# Swapping side chains on a nanobody against a Eubacteriales metallopeptidase

The surface this nanobody covers spans helices, strands and loops of a metallopeptidase family protein from Eubacteriales. The helical part is rich in acidic side chains, the strands expose several hydrophobic ones, and the loops offer asparagines and backbone groups for hydrogen bonding. All structures and binding effects described here are computed by a model, not measured in the lab.

Target sequence: MVSLARFREITGDMMDELPEAFFRELNNGVIVQEYARPHPRGVADDLYILGEYTRSPNFGRGITLYYGSFVRMMEDADEEQVTRRIREVLRHEFRHHLESLSGERGLEIEDEIFLARYLQSHGRA

Starting nanobody: QLQLVESGGGLVQAGGSMRLSCAASRNVDIKWMGWHRQAPGKQRELVAKIIDGEANYADSVKGRFTISRDNTKNTVYLQMNSLKVEDTAVYYCAARPPGKNRFYWGQGTQVTVSS

The predicted pose of the binder on its target:
């Protein structure tokens, strides 16, 4: 696992690689929170929210990454593994943002499919 | 690395006023500066921003808060008037330096409004 400071640096570098247009209407930016965010439907202390796309009624949109969730799920991962996971999570949250701007809901359906598979693997349906 | 340093926070009674300041550690052409706040148990939210001299505000603070900027010092100010208990939060300065998509954040300053 990497330090919080290194995590923020990796995340920042990835954001600077993206086209500026992706940040259109992202008024709350991308925030890295230190605390872990357990998934409300997790059943074995093994499901955490790594990233989240949110909308404010008055301000538009933001993305949050939960460093504590990465720590809980990836404690033994090296920096390269963490970097790959951050990239995957950021891409996922930016897809939410872009689809929300266009009005599409495809990624929300994919999130529900993932949760259903997780519950099945833990004896839940 | 760009560093942002907030000052001016503290305790104030409802109806009172307070002025926050944020100074950037580098004298660079920063076009986007602003203030966010985070109340206990809530997500961080934009309060006010200033881009190339044009100010924008959250509806909850319009008419009460004023953002201004001293471009010669890369310093942004938030004048907060008619403060309410609901304005209690940690206030964070934010900036996007030229050529960057990431926001740079200050450490935050506590504003507490007591009734």
């Amino acid at each position: 696992m990497v330090s919080l400071a290194r995590f923020r640096e990796i995340t920042g570098d990835m954001m600077d690689e993206l086209p500026e247009a992706f940040f259109r209407e992202l008024n709350n930016g991308v925030i890295v929170q230190e605390y872990a965010r357990p998934h409300p439907r997790g059943v074995a202390d093994d499901l955490y929210i790594l990233g989240e796309y949110t909308r404010s009624p008055n301000f538009g949109r933001g993305i949050t990454l939960y460093y504590g969730s990465f720590v809980r799920m990836m404690e033994d991962a090296d920096e390269e593994q963490v970097t790959r996971r951050i990239r995957e999570v950021l891409r996922h949250e930016f897809r939410h943002h872009l689809e929300s701007l266009s009005g599409e809901r495809g990624l929300e359906i994919e999130d529900e499919i993932f949760l259903a598979r997780y519950l099945q693997s833990h004896g839940r349906a | 690395q760009l560093q942002l340093v907030e000052s001016g926070g503290g305790l104030v009674q409802a109806g009172g006023s307070m002025r926050l300041s944020c100074a950037a550690s580098r004298n660079v052409d920063i076009k986007w500066m602003g203030w966010h706040r985070q109340a206990p148990g809530k997500q961080r939210e934009l309060v006010a921003k200033i881009i190339d001299g044009e100010a924008n505000y959250a509806d909850s603070v319009k008419g009460r808060f004023t953002i201004s900027r001293d471009n010669t010092k890369n310093t942004v100010y938030l004048q907060m008037n008619s403060l309410k208990v609901e304005d209690t939060a940690v206030y964070y300065c934010a900036a996007r330096p030229p050529g960057k998509n990431r926001f740079y954040w200050g450490q935050g300053t506590q504003v507490t409004v007591s009734s």

Residues are numbered sequentially along each chain, not by an antibody scheme. At the start, the nanobody's third binding loop, CDR3, lies against the target's helical stretch, while CDR2 and nearby framework residues meet target N58 and F59. Each round tests one swap on the working design, the best variant so far.

## Round 1: N101->R

With N101->R in CDR3, the nanobody is predicted to bind more weakly. The asparagine rests against target M15 and F23 and hydrogen-bonds to the backbone of M15 and L18, while its own backbone bonds to D16. Arginine gives no reliable pose, perhaps because its long, charged side chain suits this partly hydrophobic spot poorly.

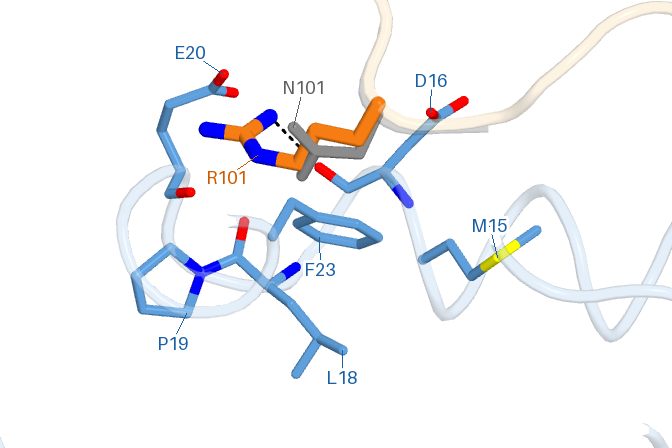
N101->R, with the old side chain in gray, the new one in orange, and target residues including M15, D16 and F23 in blue. These views use one predicted model apiece and draw its polar contacts as dashes; the text counts only contacts that most of the models share.

## Round 2: N101->V

N101->V comes out far behind in the prediction. The model cannot place this variant with confidence, but valine's side chain has no polar group, so losing the hydrogen bonds to the target backbone is a plausible cost.

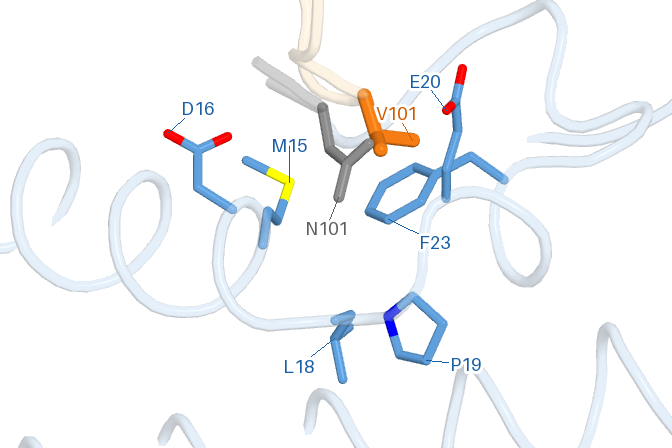
N101->V laid onto the earlier pose, beside target M15, L18 and F23.

## Round 3: N101->Y

N101->Y is predicted to bind much more tightly and becomes the working design. Tyrosine keeps the contact with target F23 and trades asparagine's other interactions for packing and a hydrogen bond with target E20, probably thanks to its longer reach. Elsewhere, binder Q43 gains contacts with target Q33 and Y35, and the backbone of binder R102 loses its bond to target D16.

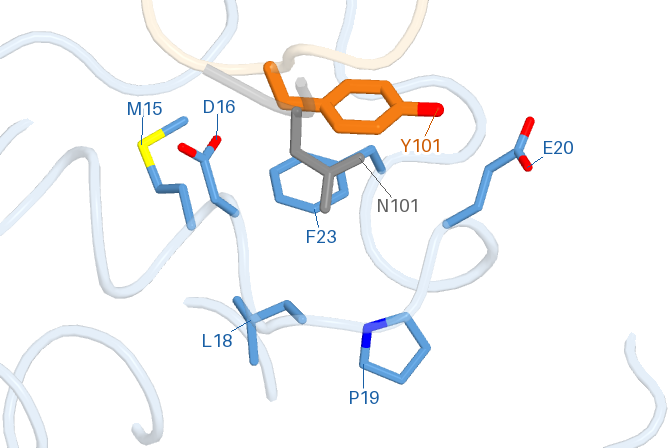
N101->Y with target M15, E20 and F23.

## Round 4: Y101->H

Y101->H comes out about level in the prediction, so tyrosine stays. Histidine also lies against target E20 and F23 and hydrogen-bonds to E20. It touches target M15 and bonds to D16 through its backbone, while binder R102 loses contact with M15. A smaller polar ring seems able to do the same job.

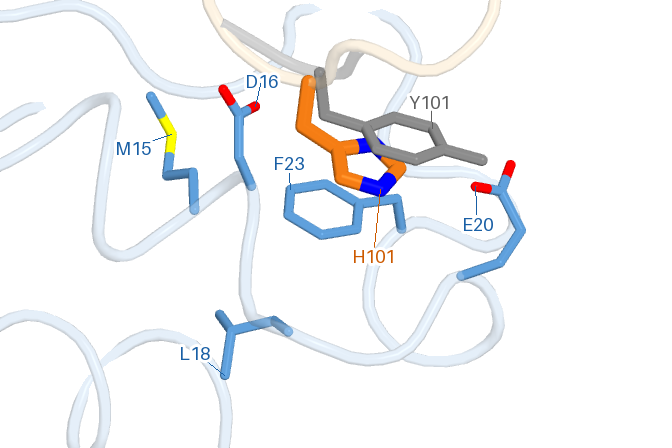
Y101->H with target M15, D16, E20 and F23.

## Round 5: R102->Y

R102->Y makes the nanobody far less likely to bind, by the model. This CDR3 arginine forms salt bridges with target D13 and D16, touches G12 and M15, and hydrogen-bonds to the G12 backbone. Tyrosine yields no dependable pose, plausibly because it cannot pair with those negative charges.

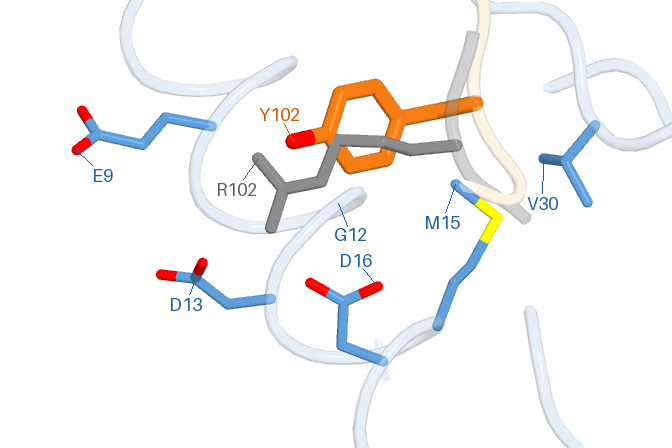
R102->Y with target G12, D13 and D16.

## Round 6: Y101->Q

Predicted binding is about unchanged with Y101->Q, and tyrosine is kept. Glutamine retains only the packing against target F23, which suggests that the hydrogen bond to target E20 is dispensable.

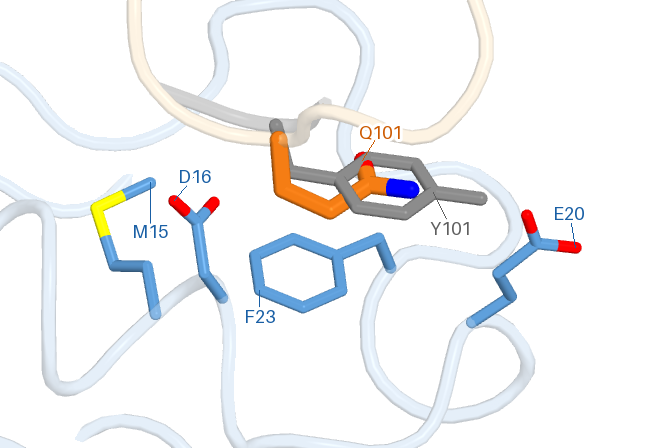
Y101->Q with target E20 and F23.

## Round 7: R102->G

R102->G is predicted to bind much more weakly. Glycine removes the side chain that reaches target D13 and D16, and it may also loosen the loop. No trustworthy pose emerges to separate these effects.

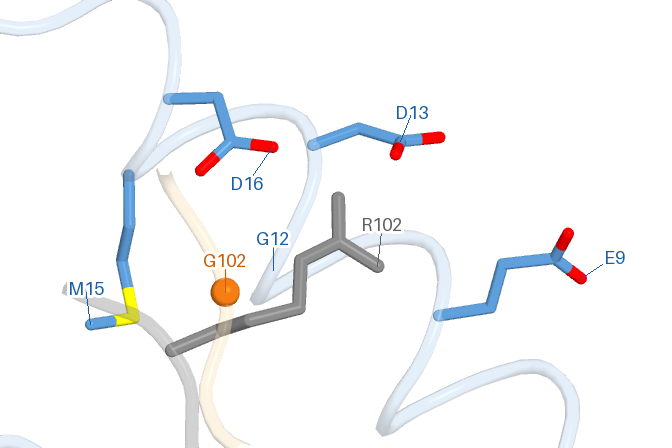
R102->G laid onto the earlier pose, beside target G12, D13 and D16.

## Round 8: R102->H

The prediction puts R102->H far behind. Its placement is uncertain, but histidine is shorter than arginine and mostly uncharged at neutral pH, so it is probably a poor partner for target D13 and D16.

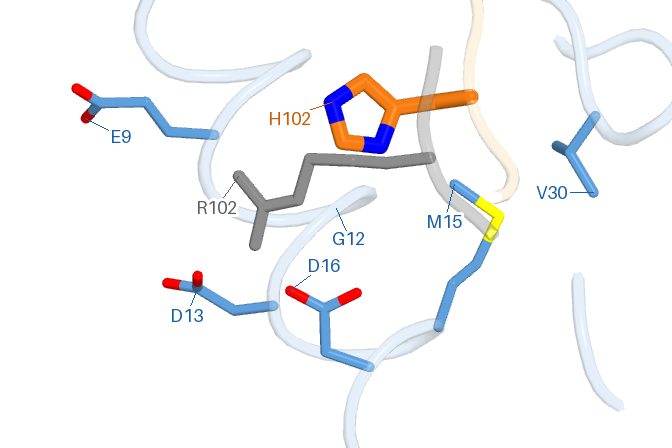
R102->H with target G12, D13 and D16.

## Round 9: N56->R

In CDR2, N56->R leaves the nanobody much less likely to bind, by the model. The asparagine hydrogen-bonds to the backbone of target N58 and sits against F59. Arginine makes no lasting contact with the target, and binder I51 loses touch with target N27. A short side chain may be what fits this close to the target's backbone.

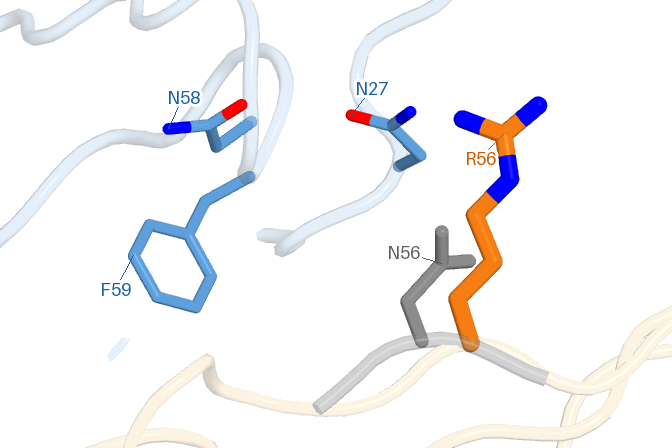
N56->R with target N27, N58 and F59.

## Round 10: K49->F

K49->F, also in CDR2, greatly weakens predicted binding. Lysine lies along target F59 and hydrogen-bonds to its backbone, whereas phenylalanine finds no stable contact, perhaps because a ring cannot replace that polar tip.

The nanobody also shifts on the target. Binder H36 and F103 pick up contacts with target N27, but binder W32 loses its bond there, and binder Q43 loses its packing against target Q33 and its bond to Y35.

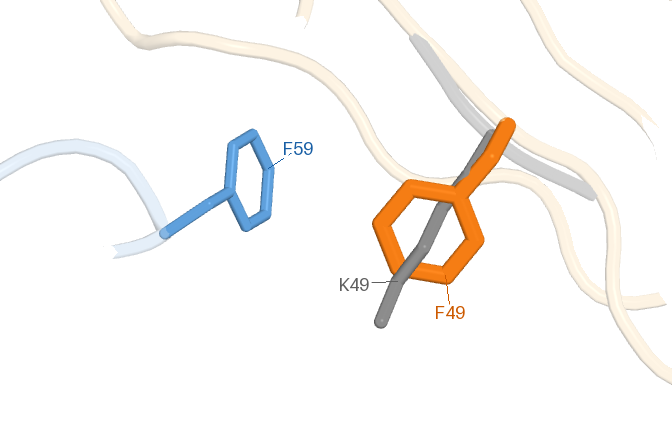
K49->F beside target F59, with the old binder laid onto the new pose.

## Round 11: N56->H

N56->H falls far behind in the prediction. The model settles on no clear pose. Histidine can form hydrogen bonds, but its ring may not reproduce asparagine's fit against target N58 and F59.

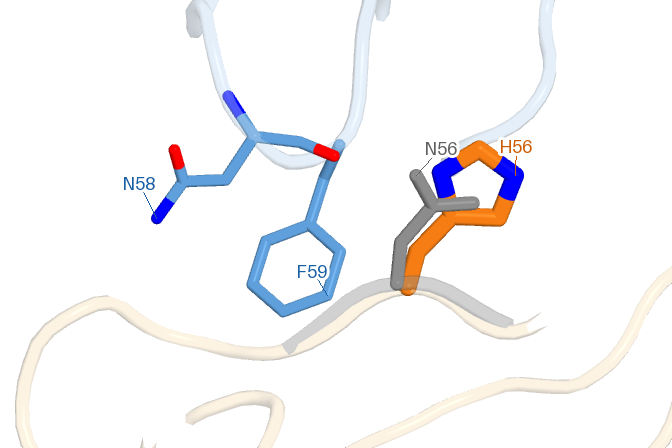
N56->H laid onto the earlier pose, beside target N58 and F59.

## Round 12: W32->M

With W32->M in CDR1, the nanobody is predicted to bind far more weakly. Tryptophan donates a hydrogen bond to the backbone of target N27. The variant cannot be placed reliably, possibly because methionine has neither that donor nor the ring's rigid shape.

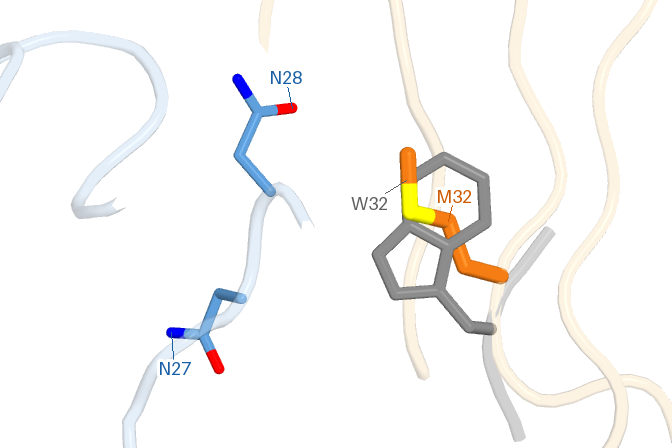
W32->M with target N27 and N28.

## Round 13: R96->W

R96->W in CDR3 comes out ahead in the prediction and joins Y101 in the working design. Both side chains only graze target L26, N27 and G29, so the local contacts do not explain the gain.

The effect may be indirect. Binder K49 gains a hydrogen bond to the backbone of target N27, and binder K100 now packs against target D16. Meanwhile, binder Q43 loses its packing with target Y66, and binder R102 gives up its bond to target G12 and its contact with M15.

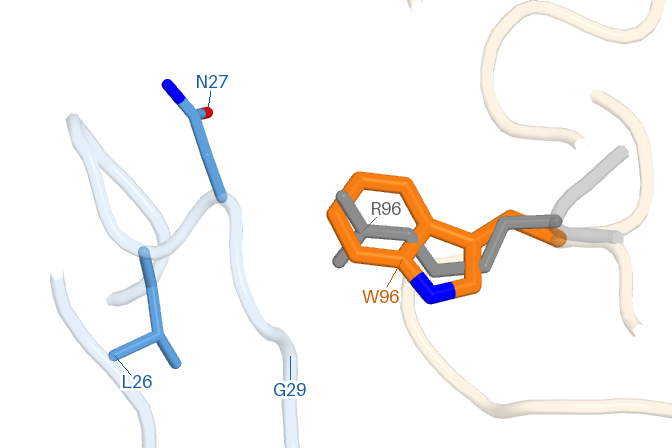
R96->W with target L26, N27 and G29.

## Round 14: Y101->F

By the model, Y101->F is far less likely to bind. Removing just the hydroxyl leaves the ring with no consistent hold on target E20, F23 or any other residue. Since glutamine matched tyrosine without bonding to E20, the cost may lie in losing polarity more than that particular bond.

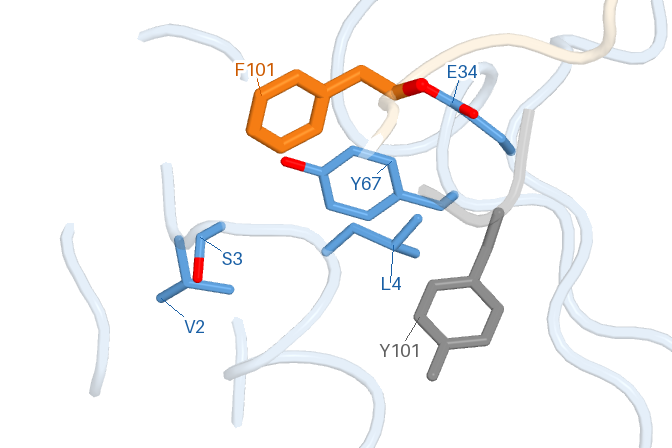
Y101->F with target V2, S3, L4, E34 and Y67, the old binder laid onto the new pose.

## Round 15: N56->F

N56->F is predicted to bind much more weakly. There is no reliable pose to inspect, but phenylalanine adds bulk and cannot make asparagine's hydrogen bond to target N58. Having target F59 nearby does not appear to make this a good site for a ring.

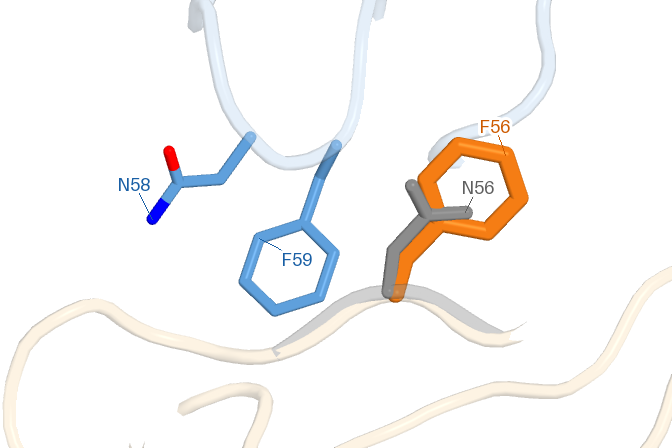
N56->F laid onto the earlier pose, beside target N58 and F59.

## Round 16: I51->Y

I51->Y in CDR2 leaves predicted binding about the same, so isoleucine stays. Either side chain rests against target N27, and with tyrosine, binder Q43 regains its contact with target Y66. The position seems to have room for a larger residue without benefiting from it.

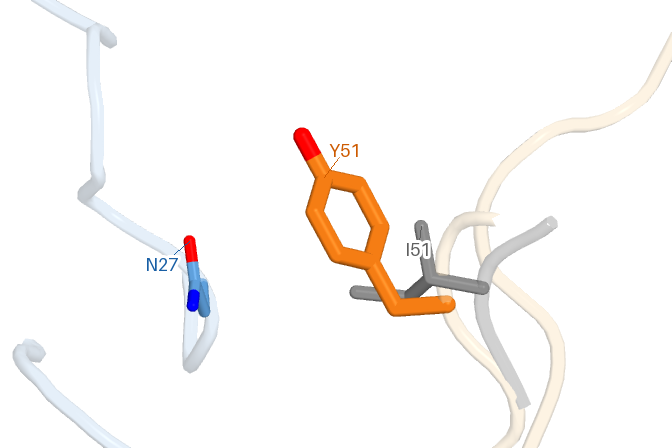
I51->Y with target N27.

## Round 17: F103->H

F103->H in CDR3 comes out behind in the prediction. Phenylalanine covers target G29 and V30, while histidine instead hydrogen-bonds to the V30 backbone. Binder Q43 and K49 gain contacts with target Y66 and N28, respectively, but binder Q38 loses its bond to target E34. The new contacts apparently do not make up for the lost ones.

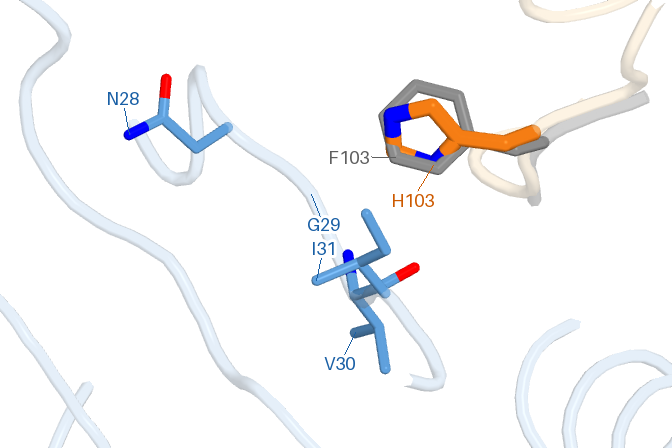
F103->H with target N28, G29, V30 and I31.

## Round 18: R102->Y

R102->Y, now tested alongside W96, is predicted to bind far more weakly. In this working design, arginine no longer hydrogen-bonds to target G12 but still touches it and pairs with D13 and D16. Tyrosine again gives no convincing pose, which points to the salt bridges as arginine's main contribution.

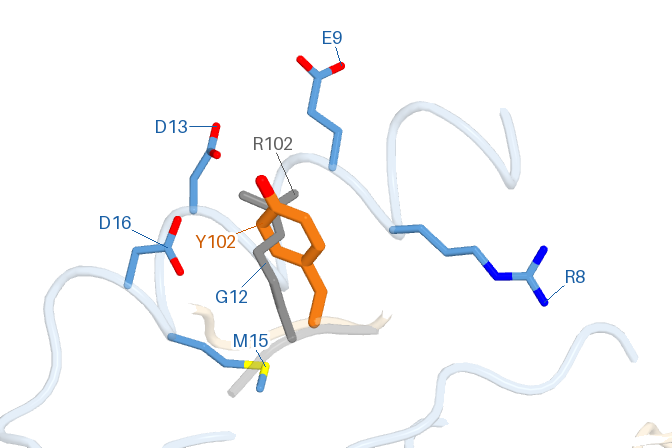
R102->Y laid onto the earlier pose, beside target G12, D13 and D16.

## The design with N101->Y and R96->W

The best design in the series carries N101->Y and R96->W. It comes out far ahead of the start in the prediction, and its interface is modelled with confidence.

Final nanobody: QLQLVESGGGLVQAGGSMRLSCAASRNVDIKWMGWHRQAPGKQRELVAKIIDGEANYADSVKGRFTISRDNTKNTVYLQMNSLKVEDTAVYYCAAWPPGKYRFYWGQGTQVTVSS

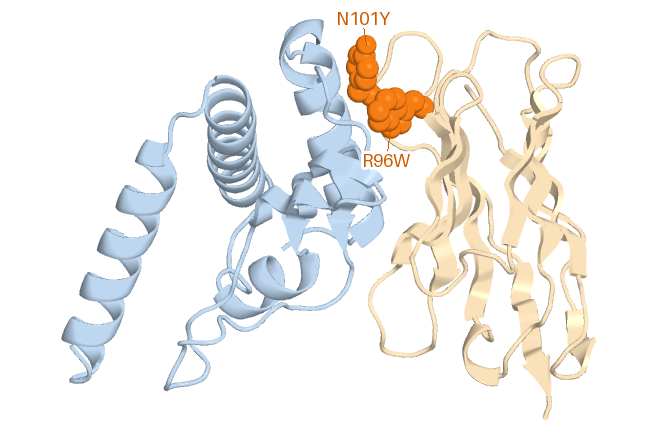
The whole final complex, with the target in pale blue, the binder in pale orange, and binder W96 and Y101 as orange spheres.

## What this target wants from a binder

Along the target's acidic helical stretch, the predictions favor arginine at binder position 102, paired with target D13 and D16. At binder 101, they favor a polar, largely neutral side chain longer than asparagine, resting on target F23. Tyrosine, histidine and glutamine fare about equally there.

Around the target's loops and strands, they favor side chains that hydrogen-bond to its backbone: binder W32 to target N27, binder K49 to target N27 and F59, and a compact binder N56 to target N58. Hydrophobic phenylalanine is preferred to histidine at binder 103. Tryptophan is preferred to arginine at 96, for unclear reasons, and 51 accepts isoleucine or tyrosine. Framework residues such as binder Q38, Q43 and L46 also touch the target, but their preferences are untested.

The predictions argue against removing the positive charge at binder 102, putting valine, phenylalanine or arginine at 101, enlarging 56, or replacing the hydrogen-bond donors at 32 and 49 with purely hydrophobic side chains.